Interviewer: The target is RPABC3, a subunit shared by RNA polymerases I, II and III, from Ochrophyta: MATATSARVTLFEDIFEITHLNPEGKKFDLVNRLSATGTTFECDLLLDYNCQIYSLLEGEKMTLVLASTLNLDGTPDDHTSYNPATSHNNELTLADNYEYVMHGRVFDVSYKKDGVVVIAISFGGLLCRLTGDQRHLSSVLPDMRLYVLIKKD

The starting minibinder is: QSFFRDIIIIFDDGDDDDDAETITIVLRLKDGRRLRRRGTSEGFDPETHQELLEELLEEAESQ

Folding the sequences together gives this model.
């Protein structure tokens, strides 16, 4: 069973349509908060991101991946620092396929009735909150270190 | 305004559960440079994130 799943590197993947930017007002010049809805799994996303460096607009679609490792062969990474070998050895990582990458830690996983889960992740102080069906989010565990990887469609 | 290839924000707490939560922001520029800054963060702290990013952007523009 485990050998048939594709989830060992990828913990979650969907295309999100951005519905609002800064729905409660913009509080920081360099950080936006977006809300978005997943097109496949209909998860709700609230995401803080660096808007000075990466542009996202209401109505755009983005691919969002949560991954436990950047290694393409699926081997665990140590999560202690960004591996400089990816720049010096011509080794490809998962990050090379994406435009915006953050590393963080799962801050909270709250299970609700009816199989809904609310996951809060801190990416260096920036919020990522996913709300959706636990069957699609069950690989995301409390206190887990992981990456979010984003590219525009 | 942006000439960055990608943004990698690394939550580098060492390998110790009790370490202060460290963030490292790494910017890869289209010209091949890599710039980084480290700071300490707890939980959800966009202010600290913004301060580190401001330093990186100033360095990118001064070079």
């Amino acid at each position: 069973m485990a050998t048939a799943t594709s989830a060992r590197v990828t913990l979650f993947e969907d295309i999100f349509e951005i519905t609002h930017l800064n729905p409660e007002g913009k509080k920081f010049d360099l950080v936006n908060r977006l809300s978005a809805t997943g097109t496949t799994f209909e998860c709700d996303l609230l995401l803080d991101y660096n808007c000075q460096i990466y542009s996202l607009l209401e109505g755009e679609k983005m691919t969002l991946v949560l991954a436990s490792t950047l290694n393409l062969d699926g081997t665990p990474d140590d999560h202690t620092s960004y591996n400089p070998a990816t720049s010096h050895n011509n080794e490809l990582t998962l990050a090379d396929n994406y435009e915006y990458v953050m590393h963080g830690r799962v801050f909270d996983v709250s299970y609700k009735k009816d199989g809904v889960v609310v996951i809060a992740i801190s990416f260096g102080g920036l919020l990522c909150r996913l709300t959706g069906d636990q069957r699609h989010l069950s690989s995301v565990l409390p206190d887990m270190r992981l990456y979010v990887l984003i590219k525009k469609d | 305004q942006s000439f960055f290839r990608d943004i990698i924000i690394i939550f580098d707490d060492g390998d110790d559960d009790d370490d202060a939560e460290t963030i490292t922001i790494v910017l890869r520029l289209k010209d091949g440079r890599r710039l980084r800054r480290r700071g300490t963060s707890e939980g959800f702290d966009p202010e600290t994130h913004q301060e580190l990013l401001e330093e990186l952007l100033e360095e990118a523009e001064s070079q």

Where does it sit?

Designer: Its first strand pairs with the target's strand at Val101, and its helix lies across the target's Phe28, Leu30, Ile53 and Leu126. Structures and outcomes here are all predictions, with no measured affinities behind them. Each trial is compared with the reference, the best design so far.

Interviewer: Is binding preserved with glutamate 54 to arginine?

Designer: Preserved and improved, by prediction, so this becomes the reference. Both helix side chains rest against the target's Leu30. Positive charge may better suit the target's nearby Asp29, though no salt bridge appears.

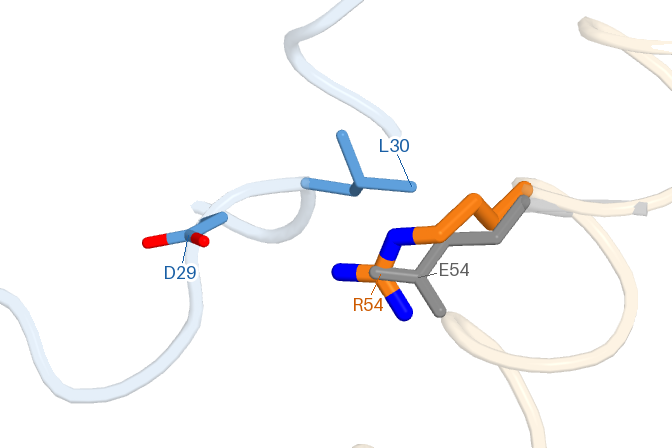
Glutamate 54 to arginine beside the target's Asp29 and Leu30, with the old side chain gray, the new orange and target residues blue. Only one of the repeated predictions is pictured each time, with dashes for its possible hydrogen bonds; only those that persist from model to model count as bonds in the text.

Interviewer: I'm worried histidine 49 to phenylalanine might wreck binding. Should I be?

Designer: Yes, binding is predicted to worsen sharply. This helix histidine hydrogen-bonds to the target's Asn50 and Gly124 backbone and packs against Leu126. Phenylalanine's ring cannot make those bonds, which may be why the variant has no reliable placement.

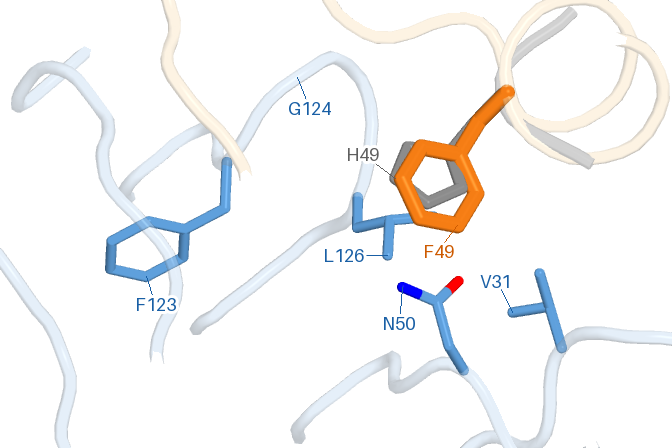
Histidine 49 to phenylalanine, overlaid on the earlier pose, with the target's Asn50, Gly124 and Leu126.

Interviewer: Judge glycine 43 to tyrosine: does binding drop?

Designer: No, it's predicted to hold steady, and the reference stays. Tyrosine gives this loop position a hold on the target's Phe107 and Ser122, but the binder's Arg28 loses its salt bridge to the target's Asp96, perhaps offsetting that.

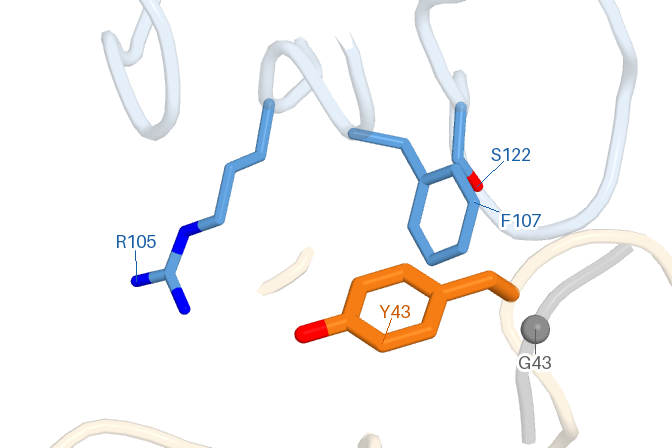
Glycine 43 to tyrosine with the target's Phe107 and Ser122.

Interviewer: Does phenylalanine 44 to methionine improve binding?

Designer: No, it makes predicted binding worse. In this loop, methionine keeps the target's Phe107, Ser122, Leu126 and Leu127, trading Ile121 for Gly125. A flexible chain may fill that spot less well than a ring.

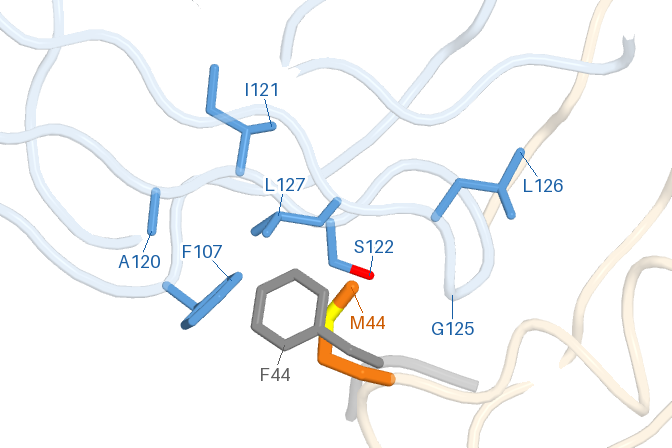
Phenylalanine 44 to methionine with the target's Phe107, Ile121 and Leu127.

Interviewer: Does binding survive aspartate 6 to glutamine, phenylalanine 44 to isoleucine and proline 46 to valine together?

Designer: It's predicted to improve greatly, making this the reference. The binder shifts. Its Gln6, on the first strand, hydrogen-bonds to the backbone of the target's Ala95 and Tyr98. Its Ile44 leaves the Phe107 patch for the target's Gly124, and its Val46 reaches beyond the target's Phe28 to Val31, Gly125 and Leu126. Strand pairing also extends to the binder's Ile7. No single edit can take the credit.

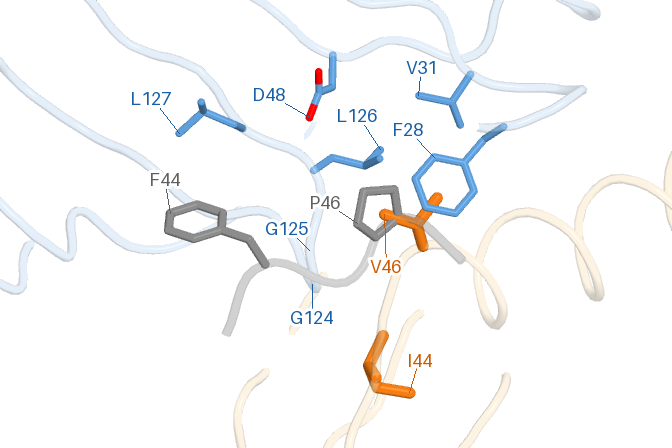
Proline 46 to valine and phenylalanine 44 to isoleucine with the target's Phe28, Val31, Gly124 and Leu126.

Interviewer: Should I worry about valine 26 to threonine with aspartate 45 to isoleucine?

Designer: Yes, predicted binding falls steeply. The binder's position 26, on the second strand, has no lasting target contact either way. Its loop residue Ile45 settles against the target's Gly124, but its Asp12 and Asp15 lose salt bridges to the target's Arg145. This trial alone cannot separate the edits.

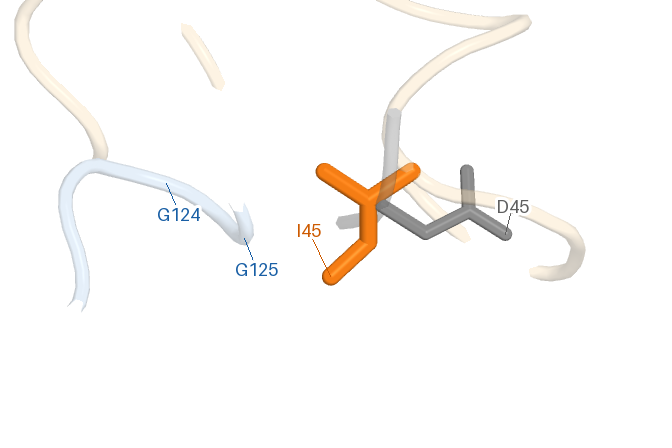
Aspartate 45 to isoleucine with the target's Gly124 and Gly125.

Interviewer: Does binding drop with glutamine 50 to glutamate?

Designer: No, it holds steady in the model, and the reference stays. Both helix side chains lie against the target's Phe28 and Leu30 and hydrogen-bond to the backbone at Asp29 and Leu30. Either can accept such bonds.

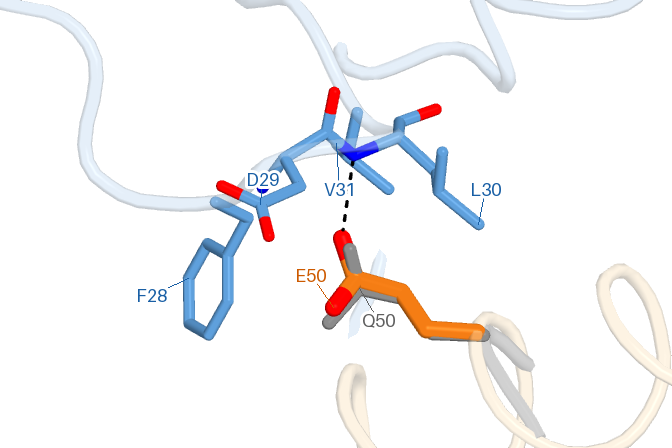
Glutamine 50 to glutamate with the target's Phe28, Asp29 and Leu30.

Interviewer: Does valine 26 to threonine alone improve binding?

Designer: No, it makes predicted binding much worse, so it could account for the paired result. Threonine only grazes the target's Asn83, which explains little. Its hydroxyl may unsettle the binder's own packing.

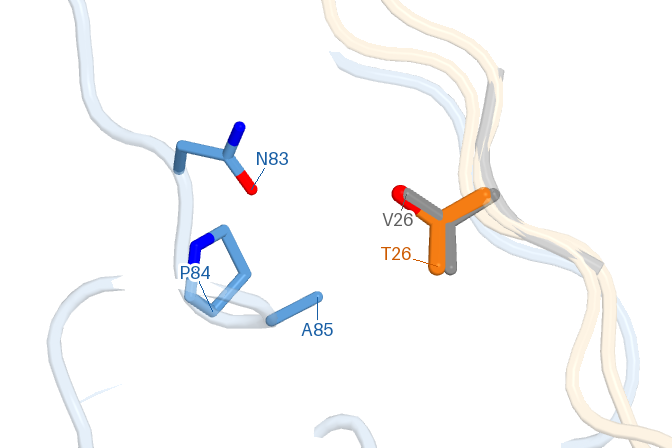
Valine 26 to threonine near the target's Asn83 and Pro84.

Interviewer: Is binding preserved with phenylalanine 11 to threonine?

Designer: No, the prediction is a large reduction. This first-strand phenylalanine covers the target's Phe123 and Gly124. Threonine still hydrogen-bonds to the target's His103 but loses Phe123, suggesting that the large nonpolar ring matters.

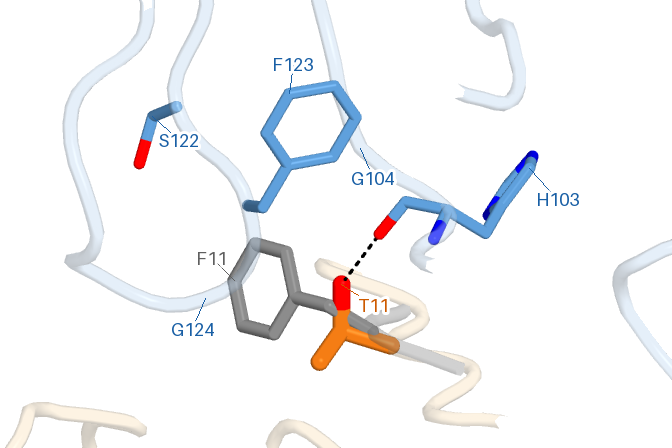
Phenylalanine 11 to threonine with the target's His103, Phe123 and Gly124.

Interviewer: Could phenylalanine 4 to isoleucine wreck binding?

Designer: No, it's predicted to enhance it, and this becomes the reference. Both loop residues lean on the target's Ile53. The smaller one may let the adjoining strand settle, since the binder's Ile7 now reaches the target's Tyr54, although some contacts elsewhere go.

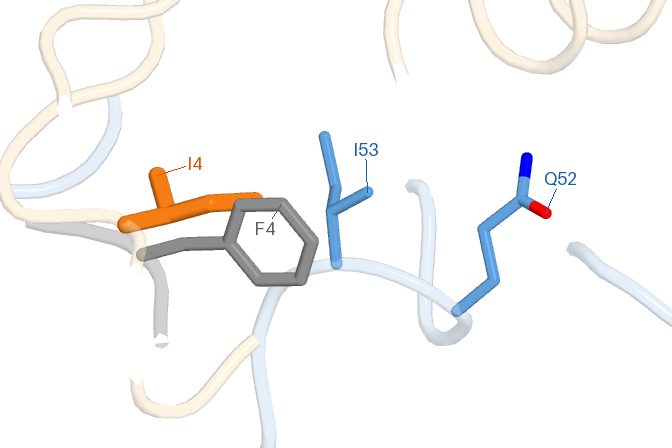
Phenylalanine 4 to isoleucine with the target's Gln52 and Ile53.

Interviewer: Judge isoleucine 23 to leucine with leucine 53 to threonine: does binding drop?

Designer: No, predicted binding climbs, and both carry forward. The binder's Leu23, on the second strand, just brushes the target's Phe123. In the helix, the old leucine lay against the target's Asn50 and Ile53; threonine hydrogen-bonds to that Asn50 and touches Leu30 and Gln52. A hydroxyl plausibly suits this partly polar spot, but neither edit is isolated.

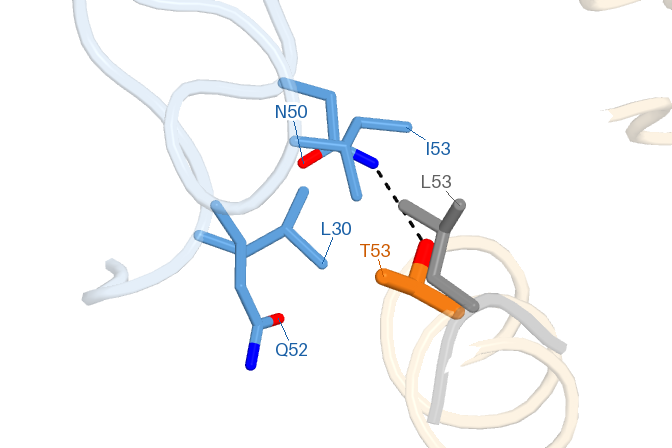
Leucine 53 to threonine with the target's Leu30, Asn50 and Gln52.

Interviewer: Does isoleucine 7 to threonine with valine 46 to proline improve binding?

Designer: No, the pair makes predicted binding worse. The binder's Thr7 keeps the strand pairing but loses the target's Tyr54. Its Pro46 keeps the target's Phe28 and trades Val31 and Gly125 for Leu126. Either change could be responsible.

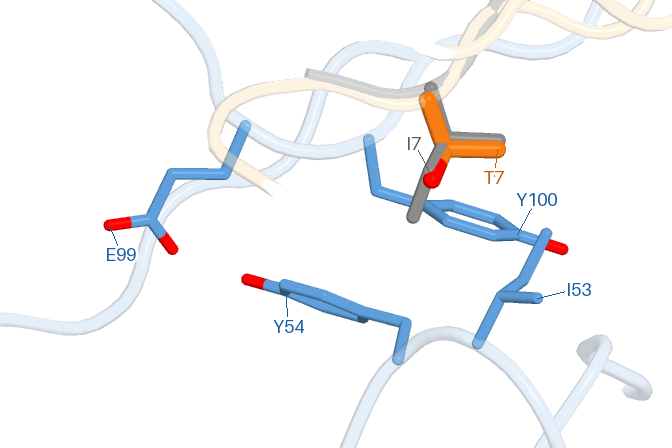
Isoleucine 7 to threonine with the target's Ile53, Tyr54 and Tyr100.

Interviewer: Is binding preserved with arginine 34 to methionine, arginine 36 to lysine and valine 46 to alanine?

Designer: Yes, essentially preserved in the model, and the reference stays. On the binder's third strand, Met34 gains the target's Pro84, while Lys36 skims the target's Tyr82 instead of Asn83. The binder's Ala46 retains only the target's Phe28. Gains and losses may cancel.

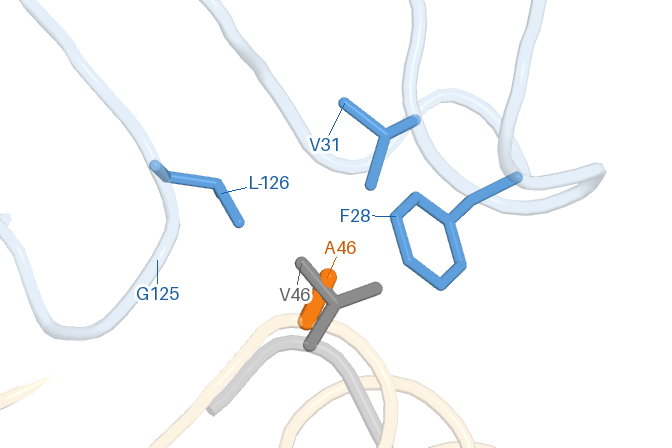
Valine 46 to alanine with the target's Phe28, Val31 and Gly125.

Interviewer: Should glutamine 1 to lysine with arginine 36 to leucine worry me?

Designer: No, they seem to leave predicted binding alone, and neither is kept. The binder's first residue loses its hydrogen bond to the target's Gln52 backbone, and its Leu36 scarcely meets the target's Tyr82. Both positions look peripheral.

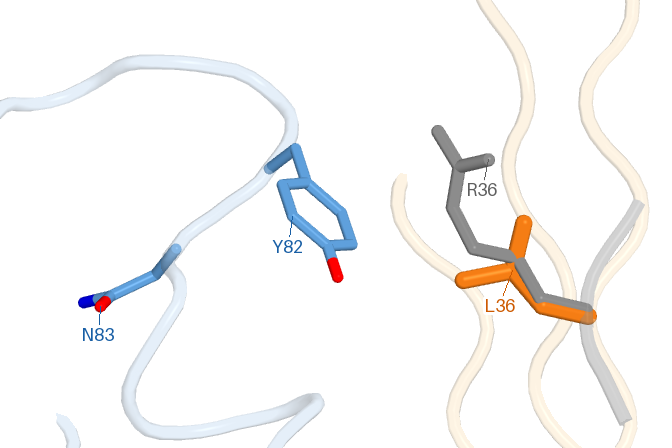
Arginine 36 to leucine near the target's Tyr82 and Asn83.

Interviewer: Does binding drop with aspartate 12 to lysine?

Designer: No, it's predicted to hold steady, so the reference stands. This first-strand position gives up its salt bridge to the target's Arg145 and rests against Thr80 instead. That bridge appears dispensable, perhaps because the binder's Asp13 also pairs with that arginine.

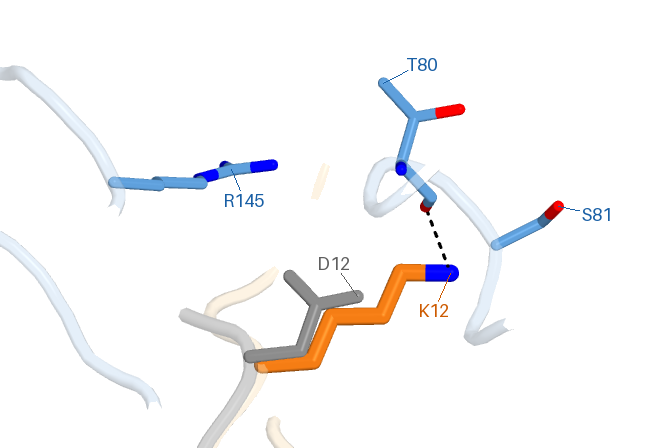
Aspartate 12 to lysine with the target's Thr80 and Arg145.

Interviewer: Do glutamine 6 to methionine, phenylalanine 11 to lysine and aspartate 13 to glycine together improve binding?

Designer: No, they make predicted binding worse. The binder's Met6 touches the target's Ala95 without glutamine's hydrogen bonds. Its Lys11 loses the target's Phe123, as threonine did, and its loop residue Gly13 forfeits salt bridges to the target's Arg105 and Arg145. Any of these could contribute.

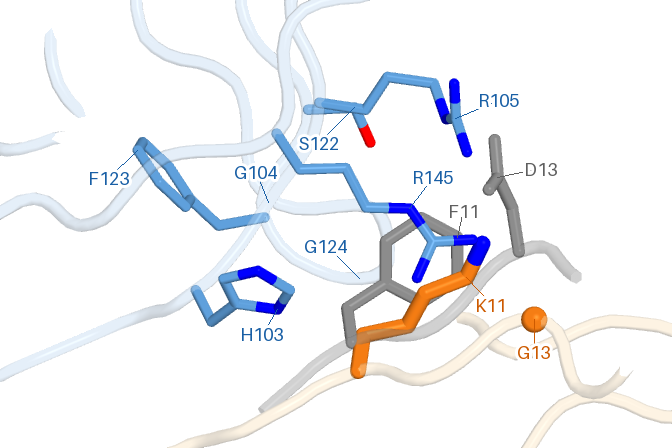
Phenylalanine 11 to lysine and aspartate 13 to glycine with the target's Arg105, Phe123 and Arg145.

Interviewer: Is binding preserved with isoleucine 9 to glutamine?

Designer: No, it's predicted to be reduced. Glutamine keeps the strand pairing with the target's Val101 and His103, and still touches Met102, but loses Tyr100. A polar side chain probably suits this nonpolar surface poorly.

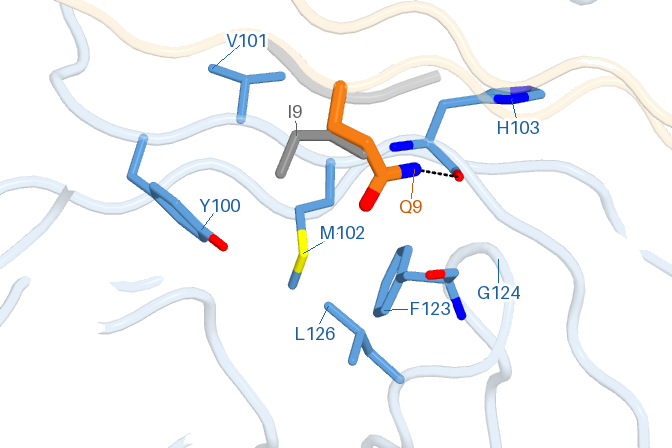
Isoleucine 9 to glutamine with the target's Tyr100, Val101, Met102 and His103.

Interviewer: Which design comes out best?

Designer: The one carrying Ile4, Gln6, Leu23, Ile44, Val46, Thr53 and Arg54. It's predicted to bind far better than the start, with a confidently modelled interface: QSFIRQIIIIFDDGDDDDDAETLTIVLRLKDGRRLRRRGTSEGIDVETHQELTRELLEEAESQ

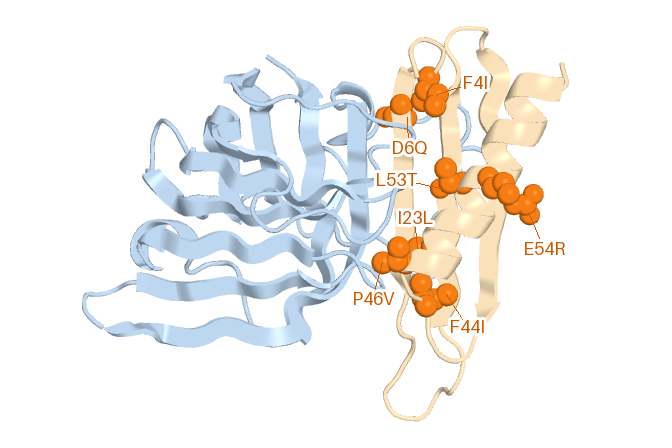
The final complex, target pale blue and binder pale orange, with side chains that differ from the start as orange spheres.

Interviewer: What does this target want from a binder?

Designer: The predictions favor a strand paired along the target's Glu99 to His103, with nonpolar side chains: the binder's Ile7 and Ile9 against the target's Tyr100, and its Phe11 against the target's Phe123. At the binder's position 4, isoleucine is preferred to phenylalanine.

In the binder's helix, they favor hydrogen bonding from His49, glutamine or glutamate at 50, and arginine over glutamate at 54. The binder's Gln6 and Thr53 supply hydrogen bonds, its Ile44 and Val46 nonpolar contact, and its Asp13 negative charge for the target's arginines, though none is tested singly against the final interface.

They argue against polar replacements at binder positions 9 and 11, phenylalanine at 49, and threonine at 26, even though that position lies outside the final interface.